# A minibinder against a lipocalin-like protein from Chryseobacterium

The starting design is a 64-residue minibinder, and its target is a lipocalin-like domain-containing protein from Chryseobacterium.

Target sequence: MKKIFLSLALVSMAACGSDSETLDIIDPNEASIIGKWYIEKAEVYRSGSQQTQTSFSSECEKKRTHEFKTTNMTSITFAPEGNNCVQTDVVTRNYTFDKANMKFWYEEEQDYPYFITQLTQSNMVMEDRTQDVDGDGTKDIIRRFFNKTH

Starting binder sequence: MALEEIERILKEYPEFGLEVIRRKSDGKLAPAIVERPGEYYLVSFAKADRVYRKLEKLVKELNQ

Modelled complex:
Amino acid sequence: MKKIFLSLALVSMAACGSDSETLDIIDPNEASIIGKWYIEKAEVYRSGSQQTQTSFSSECEKKRTHEFKTTNMTSITFAPEGNNCVQTDVVTRNYTFDKANMKFWYEEEQDYPYFITQLTQSNMVMEDRTQDVDGDGTKDIIRRFFNKTH
Amino acid sequence: MALEEIERILKEYPEFGLEVIRRKSDGKLAPAIVERPGEYYLVSFAKADRVYRKLEKLVKELNQ
Repeated sequence: MKKIFLSLALVSMAACGSDSETLDIIDPNEASIIGKWYIEKAEVYRSGSQQTQTSFSSECEKKRTHEFKTTNMTSITFAPEGNNCVQTDVVTRNYTFDKANMKFWYEEEQDYPYFITQLTQSNMVMEDRTQDVDGDGTKDIIRRFFNKTH
Repeated sequence: MALEEIERILKEYPEFGLEVIRRKSDGKLAPAIVERPGEYYLVSFAKADRVYRKLEKLVKELNQ
């Protein structure tokens, strides 16, 4: 008996001669980093003091977007200028996402991986464990909370 | 050379709130994020984190 759980791609596959056993293992609800995201908040755990600081994005900062495509990510930054929210930069970086280990790194920066500790269809959490944010000689944890904007 | 590049980075990206400080415990230079409360971590992580890492490498050169 075939599962009723079908992806839209299955319509085109029926002509290819597979009896859909391979397609039965595809989970269409599988979360993906592909898409457009904004950071809602960041937490910084300072290991030397064992204190956490939390910062929330303003409405202008929520316009800062991170669009993940298969091999690159484009970030558009915005900042307030008077009463306006203006675009200040555009940065595109190539990246690798190792979903099996939930690790993400930019091209040539594999020594500075981010760890994805949560990934759903609409939420993602990335941790950077490589920075000493206050210069005290111990590495801290920067945790960024992303929401997908569609 | 390293010092000049550090000064250039700090002038180019004033919005990141980065400084180079000297640790009292060992006299070594280290980069640090000096406030705007929390705003560094909310700026583009593709760029801000990379600037910090470049600064860290340059400061390491100054220390030996």

The binder lays its second helix, the following loop and its third helix against the target's strands and loops. Its Phe45 sits among largely aromatic side chains, while its second strand hydrogen-bonds to the backbone of target Val133. All structures and changes in binding described here are computed, not measured.

Each design mutates the best binder so far, called the working design, and is compared with it.

## 1. Binder Ile33 and Leu42

Given aspartate in place of both Ile33 and Leu42, the model expects diminished binding. Asp33 keeps the backbone hydrogen bond to target Val133 but no longer rests against it. Asp42 gains a salt bridge to target Arg64, yet approaches Glu61 and gives up Ile39, Lys41, Ala42 and Ser55. Lost packing probably outweighs the new ion pair.

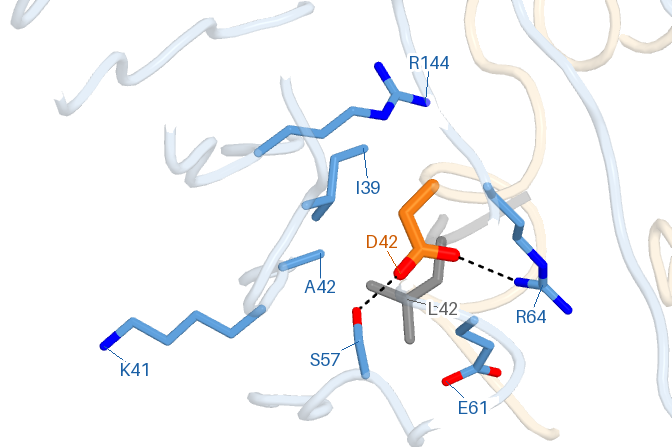
Aspartate (orange) in place of Leu42 (gray), with target residues including Ile39, Glu61 and Arg64 in blue. The close-ups each come from a single predicted structure, whose polar contacts are dashed; some don't hold up in repeat predictions, and the text doesn't count them.

## 2. Binder Glu39 and Arg53

Lysine in place of Glu39 and aspartate in place of Arg53 send predicted binding far down. No reliable pose emerges. Arg53 normally pairs with target Glu109 and Asp128, so an aspartate there plausibly turns attraction into repulsion.

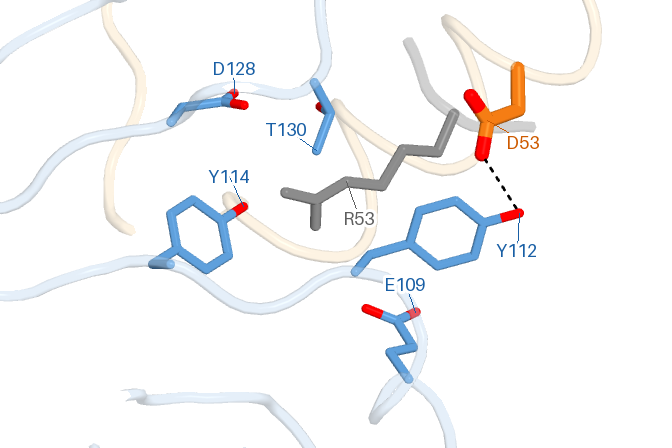
Aspartate in place of Arg53, with target Glu109, Tyr112 and Asp128.

## 3. Binder Ser44 and Phe45

With lysine in place of Ser44 and methionine in place of Phe45, computed affinity holds steady. Lys44 exchanges a hydrogen bond to target Ser75 for a salt bridge to Asp89. Met45 reaches only Tyr114, Arg144 and Phe146 of the target's aromatic pocket. Gain and loss may cancel, and neither mutation is kept.

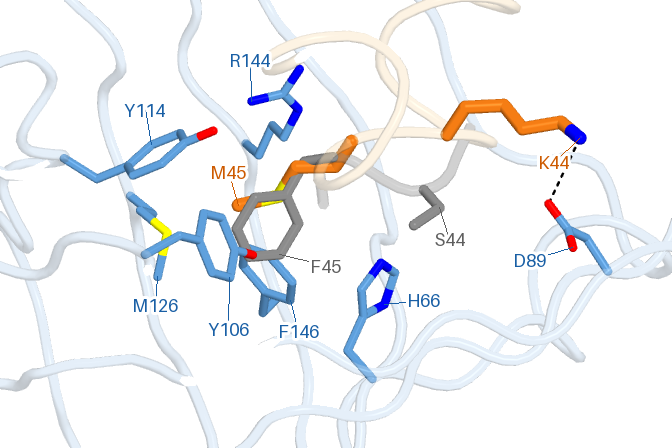
Lysine and methionine in place of Ser44 and Phe45, with target Asp89, Tyr114 and Phe146.

## 4. Binder Ala32 and Phe45

There is reason to expect that tryptophan in place of Ala32 and tyrosine in place of Phe45 make binding much weaker. Ala32 lies against target Asp134, where a bulky indole might not fit, but the variant's placement is too uncertain to tell.

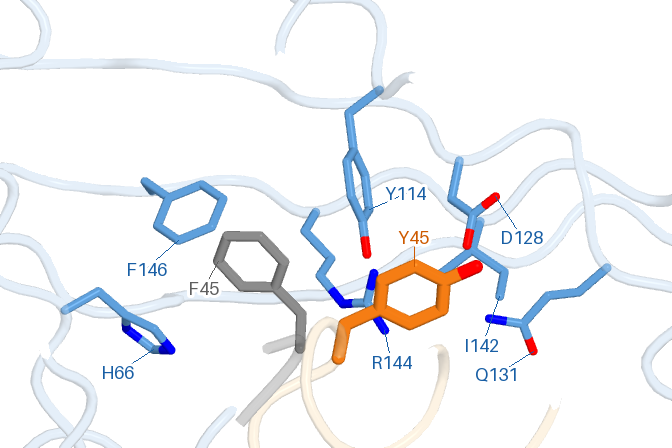
Tyrosine in place of Phe45, overlaid on the earlier pose, with target His66, Tyr114 and Arg144.

## 5. Binder Tyr41 and Arg53

As for leucine in place of Tyr41 and glutamine in place of Arg53, the design is predicted to bind worse. Its pose is unresolved. Neutral glutamine cannot reproduce the arginine's salt bridges, and leucine may cover target Val44, Val133 and Ile142 less well than a ring.

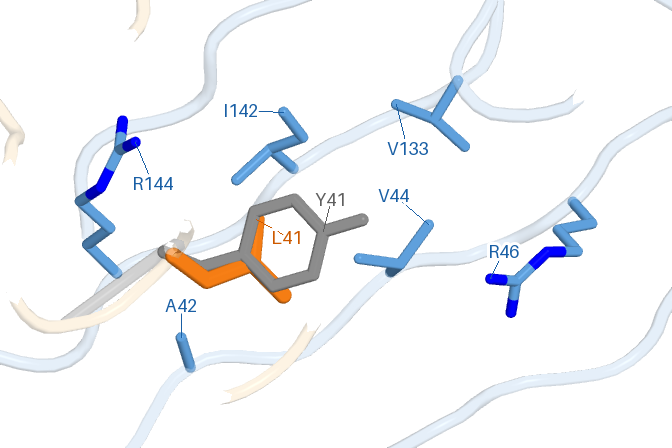
Leucine in place of Tyr41, with target Val44, Val133 and Ile142.

## 6. Binder Ala46 and Lys47

Given serine in place of Ala46 and glutamate in place of Lys47, the model expects essentially unaltered binding. Ser46 preserves the contacts with target Arg93 and Tyr106. Position 47 loses its salt bridge to target Asp89, and binder Arg50 its bridge to target Glu109, suggesting that neither is essential.

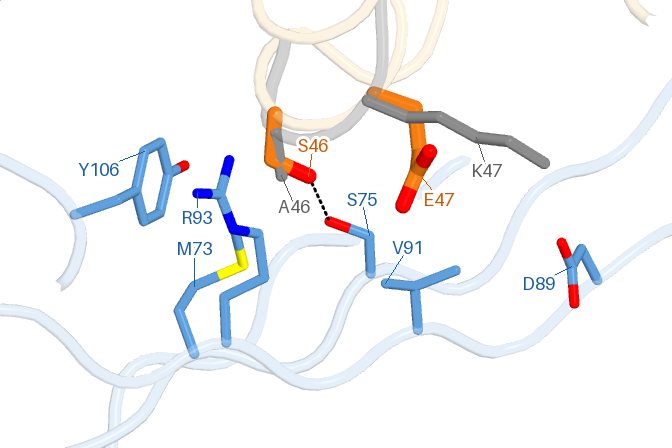
Serine and glutamate in place of Ala46 and Lys47, with target Asp89, Arg93 and Tyr106.

## 7. Binder Arg23 and Asp49

Asparagine in place of both Arg23 and Asp49 leaves predicted binding about level. Asn23 hydrogen-bonds to the backbone of target Gly135 and Asp136. Asn49 retains hydrogen bonds to target Tyr114 and Gln131, shedding both attraction to Arg144 and repulsion from Asp128, perhaps an even trade.

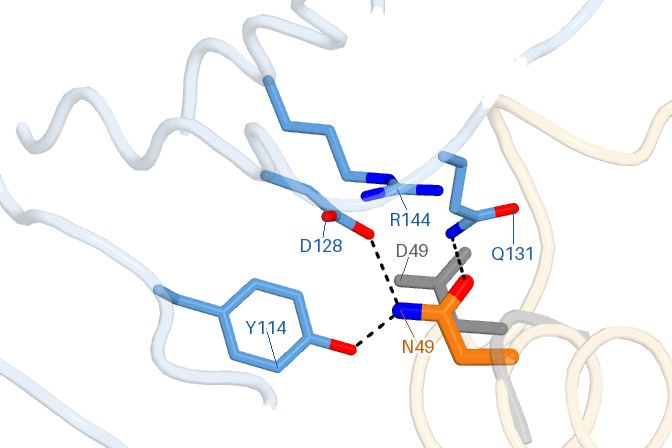
Asparagine in place of Asp49, with target Tyr114, Asp128, Gln131 and Arg144.

## 8. Binder Pro31 and Ile33

With threonine in place of Pro31 and leucine in place of Ile33, computed affinity declines sharply. The model cannot place this binder reliably. Both mutations alter the strand that meets target Val133, which may depend on proline's rigidity or isoleucine's branching near the backbone.

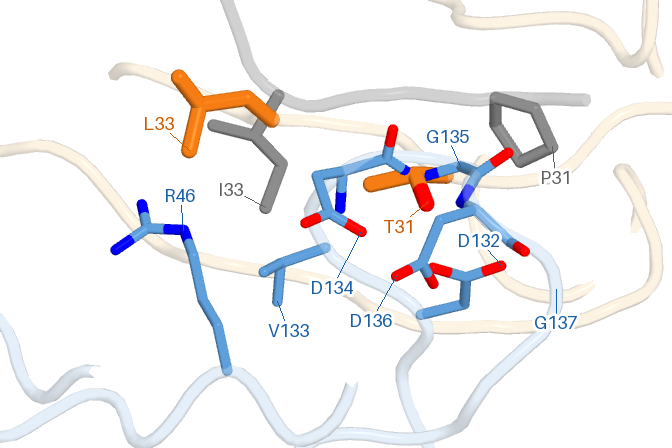
Threonine and leucine in place of Pro31 and Ile33, overlaid on the earlier pose, with target Asp132, Val133 and Gly135.

## 9. Binder Arg23 and Tyr52

Aspartate in place of Arg23 and lysine in place of Tyr52 are expected to make binding much weaker. With no dependable pose, the explanation is tentative: Asp23 would face an acidic target loop, and Lys52 may forfeit the tyrosine's hold on target Gln131 and Asp132.

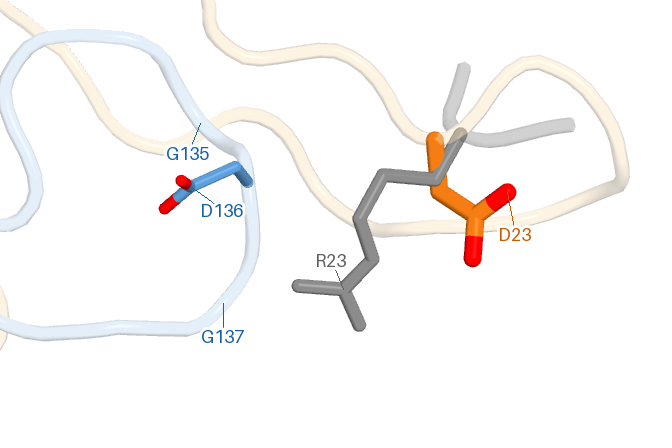
Aspartate in place of Arg23, overlaid on the earlier pose, with target Gly135, Asp136 and Gly137.

## 10. Binder Leu42 and Asp49

As for methionine in place of Leu42 and threonine in place of Asp49, modelled binding ends up worse. The geometry is uncertain. Methionine may fit less snugly beside target Ile39 and Ala42, and threonine may miss the hydrogen bonds that aspartate and asparagine both make.

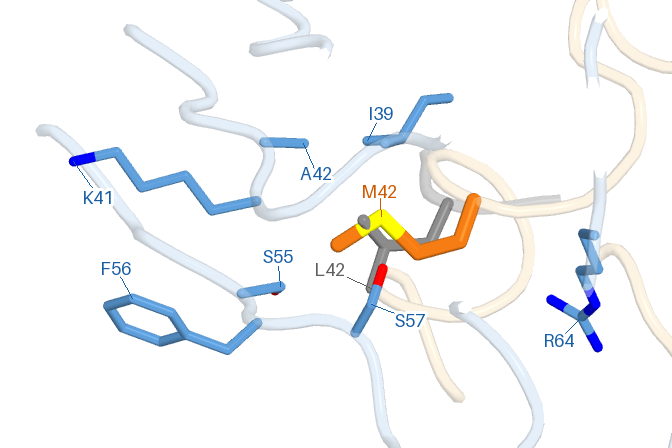
Methionine in place of Leu42, with target Ile39, Ala42 and Ser55.

## 11. Binder Leu42 and Phe45

Given aspartate in place of Leu42 and isoleucine in place of Phe45, the model expects diminished binding. It settles on no clear pose. Asp42 again replaces a well-packed nonpolar side chain with a charge, although isoleucine's fit in the aromatic pocket could also be responsible.

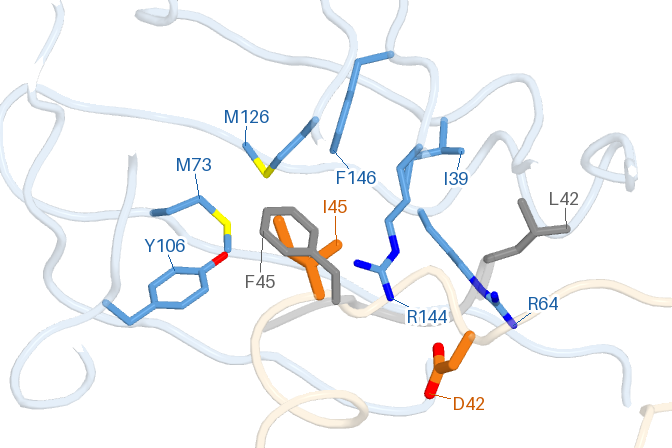
Aspartate and isoleucine in place of Leu42 and Phe45, with target Arg64, Tyr106 and Phe146.

## 12. Binder Pro31 and Ser44

Glutamate in place of Pro31 and methionine in place of Ser44 bring predicted binding steeply down. The new contacts cannot be established. Pro31 only grazes target Asp132 and Gly135, but an acid there could be repelled, and Met44 lacks the hydroxyl that bonds to target Ser75.

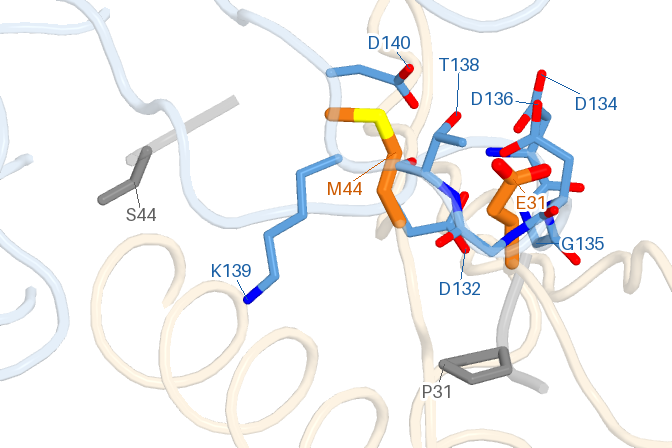
Glutamate and methionine in place of Pro31 and Ser44, overlaid on the earlier pose, with target Asp132, Asp134 and Asp136.

## 13. Binder Arg50 and Arg53

With isoleucine in place of Arg50 and lysine in place of Arg53, computed affinity declines greatly. The pose is in doubt. Both arginines pair with target Glu109. Isoleucine cannot, and lysine, though still positive, may fail to engage target Glu109, Asp128 and Tyr114 together as Arg53 does.

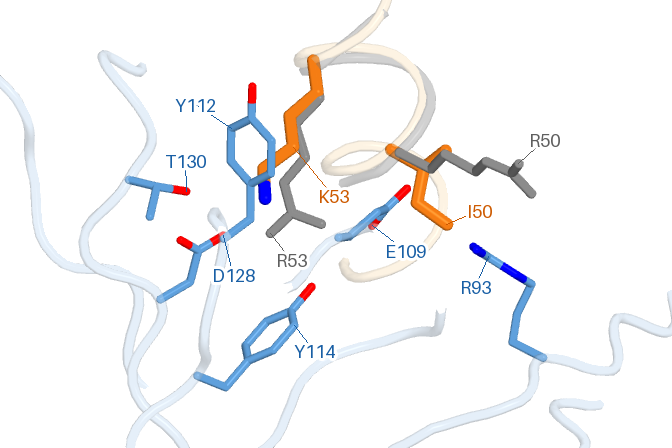
Isoleucine and lysine in place of Arg50 and Arg53, with target Arg93, Glu109 and Asp128.

## 14. Binder Phe45 and Ala46

Tyrosine in place of both Phe45 and Ala46 is expected to make binding neither much stronger nor much weaker. Tyr45 stays in the pocket and hydrogen-bonds to target Tyr106. Tyr46 adds packing with target Met73 and Val91 but loses the backbone bond to Arg93. This tolerance of Tyr45 points toward Trp32 as the difficulty in design 4.

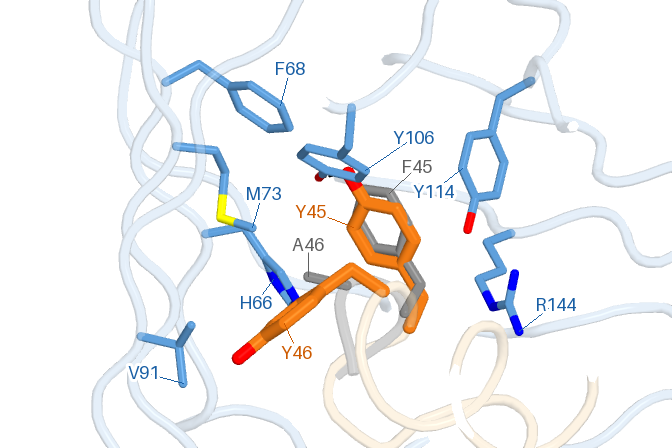
Tyrosines in place of Phe45 and Ala46, with target Met73, Val91 and Tyr106.

## 15. Binder Arg23 and Arg53

As for methionine in place of Arg23 and phenylalanine in place of Arg53, the design is predicted to bind worse. No trustworthy pose results, but losing the salt bridges to target Glu109 and Asp128 is a likely cause. The starting sequence remains the working design.

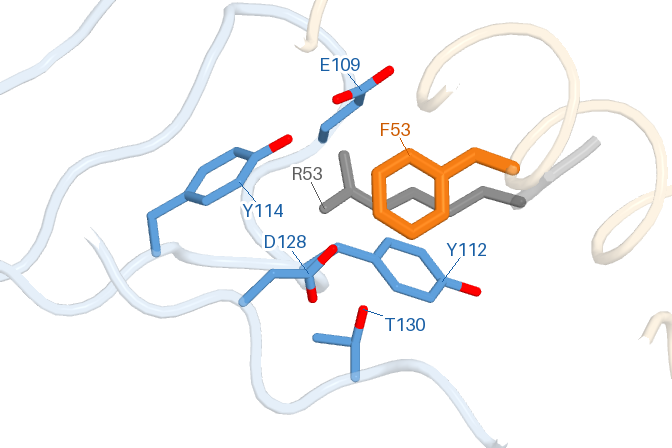
Phenylalanine in place of Arg53, with target Glu109, Tyr112 and Asp128.

## 16. Binder Tyr40 and Arg50

Given serine in place of Tyr40 and phenylalanine in place of Arg50, the model expects improved binding. Phe50 gives up the bridge to target Glu109 but lies against Arg93 without repelling it. Ser40 makes little contact, and binder Tyr41 takes over the hydrogen bond to target Gln131, leaving Val44, Ile142 and Arg144. Either the charge relief or this rearrangement could explain the gain. Both mutations enter the working design.

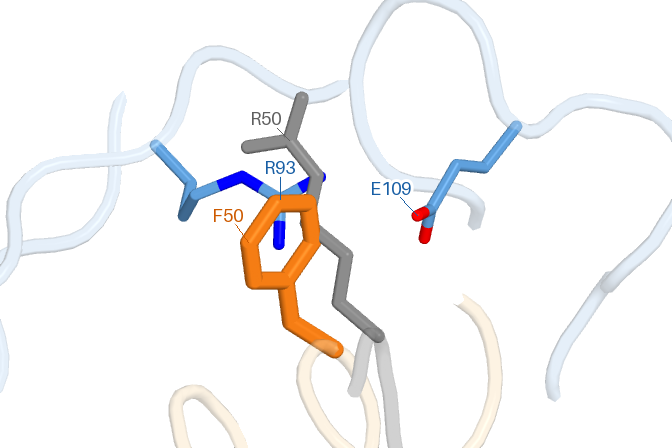
Phenylalanine in place of Arg50, with target Arg93 and Glu109.

## 17. Binder Ala32 and Val43

Arginine in place of Ala32 and threonine in place of Val43 move predicted binding up. Arg32 still rests on target Asp134. In the working design Val43 touches target Ile39, Lys41, Ser55 and Glu61, of which Thr43 keeps only Ile39. These contacts do not explain the gain, though a positive charge may suit the acidic loop. Both mutations are carried forward.

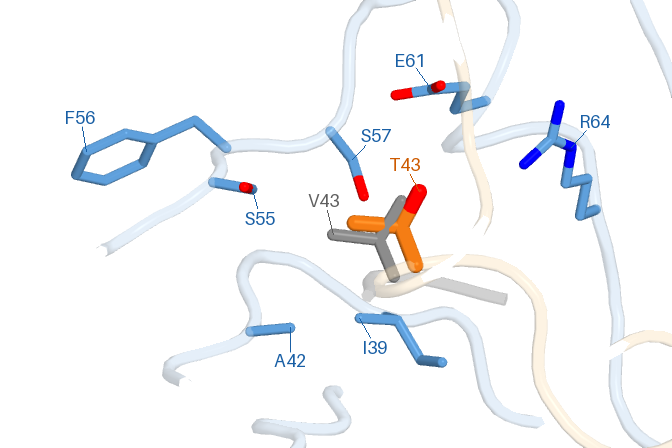
Threonine in place of Val43, with target Ile39, Ser55 and Glu61.

## 18. Binder Arg23 and Thr43

With threonine in place of Arg23 and histidine in place of Thr43, computed affinity declines. Thr23 keeps target Gly135 but loses Asp136 and Gly137. His43 leaves target Ile39 for a broader patch, hydrogen-bonding to Ser55 and Ser57. The added contacts apparently fail to repay the losses, and the working design stands.

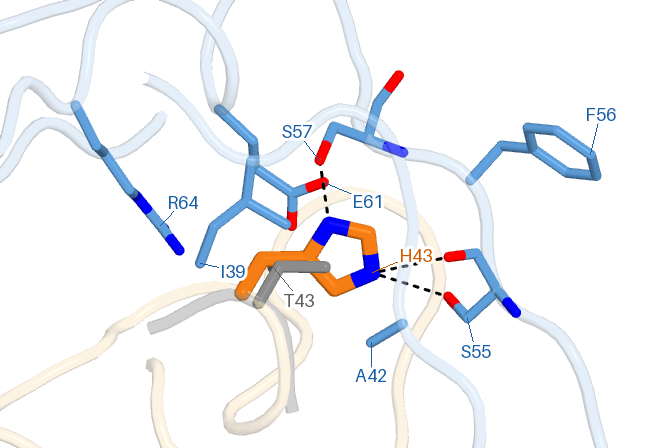
Histidine in place of Thr43, with target Ile39, Ser55 and Ser57.

## 19. Binder Arg36 and Gly38

There is reason to expect that phenylalanine in place of Arg36 and asparagine in place of Gly38 make binding much stronger. Neither original residue has a lasting target contact, nor does Asn38. Phe36, however, covers target Val44 and Val133, and its backbone hydrogen-bonds to target Arg46. Binder Pro37 now meets target Gln53 and Ser55, and binder Glu39 reaches target Ser57. Burial of the valines is a plausible cause, although Asn38 may help shape the loop. Both mutations are kept.

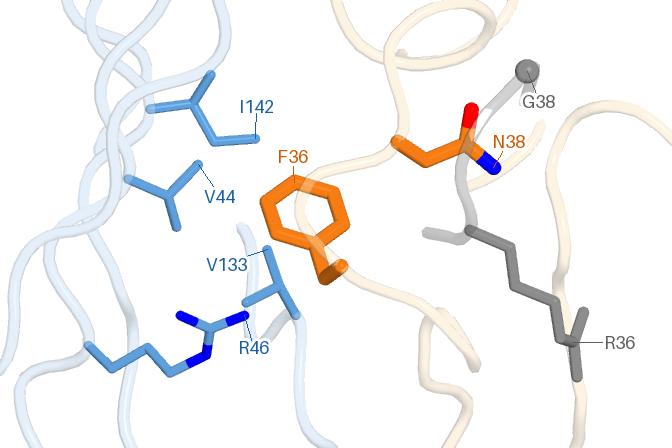
Phenylalanine and asparagine in place of Arg36 and Gly38, with the old binder overlaid on the new pose beside target Val44, Arg46 and Val133.

## The final design and what the target asks of a binder

Design 19 is the best overall, with a confidently modelled interface and far better predicted binding than the start. It carries Arg32, Phe36, Asn38, Ser40, Thr43 and Phe50.

Final binder sequence: MALEEIERILKEYPEFGLEVIRRKSDGKLAPRIVEFPNESYLTSFAKADFVYRKLEKLVKELNQ

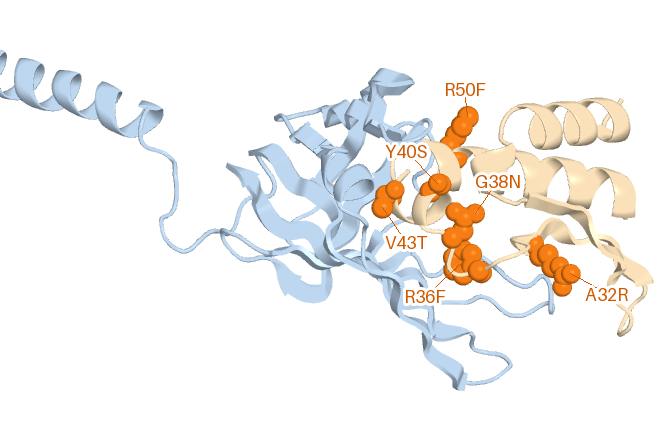
The final complex, with the target pale blue, the binder pale orange and side chains that differ from the start as orange spheres.

Because every mutation comes paired with another, preferences at single positions are inferences. The predictions favor nonpolar binder side chains at several sites: Phe36 over target Val44 and Val133, Leu42 against target Ala42, and Phe45 in the aromatic pocket, where methionine or tyrosine can serve with suitable neighbors. They also favor keeping binder Pro31 and Ile33 along the target's acidic loop, and Tyr52 against target Gln131.

Among polar contacts, they favor binder Arg53 between target Glu109 and Asp128, and aspartate or asparagine at position 49 to bond with target Tyr114 and Gln131. Binder Ser40 with Phe50, and Arg32 with Thr43, are favored as pairs.

On the binder, the predictions argue against acids at positions 23, 31, 33 and 42, tryptophan at 32, and every replacement tried for Arg53. An extra salt bridge or hydrogen bond does not assure better predicted binding when existing packing is lost along the way.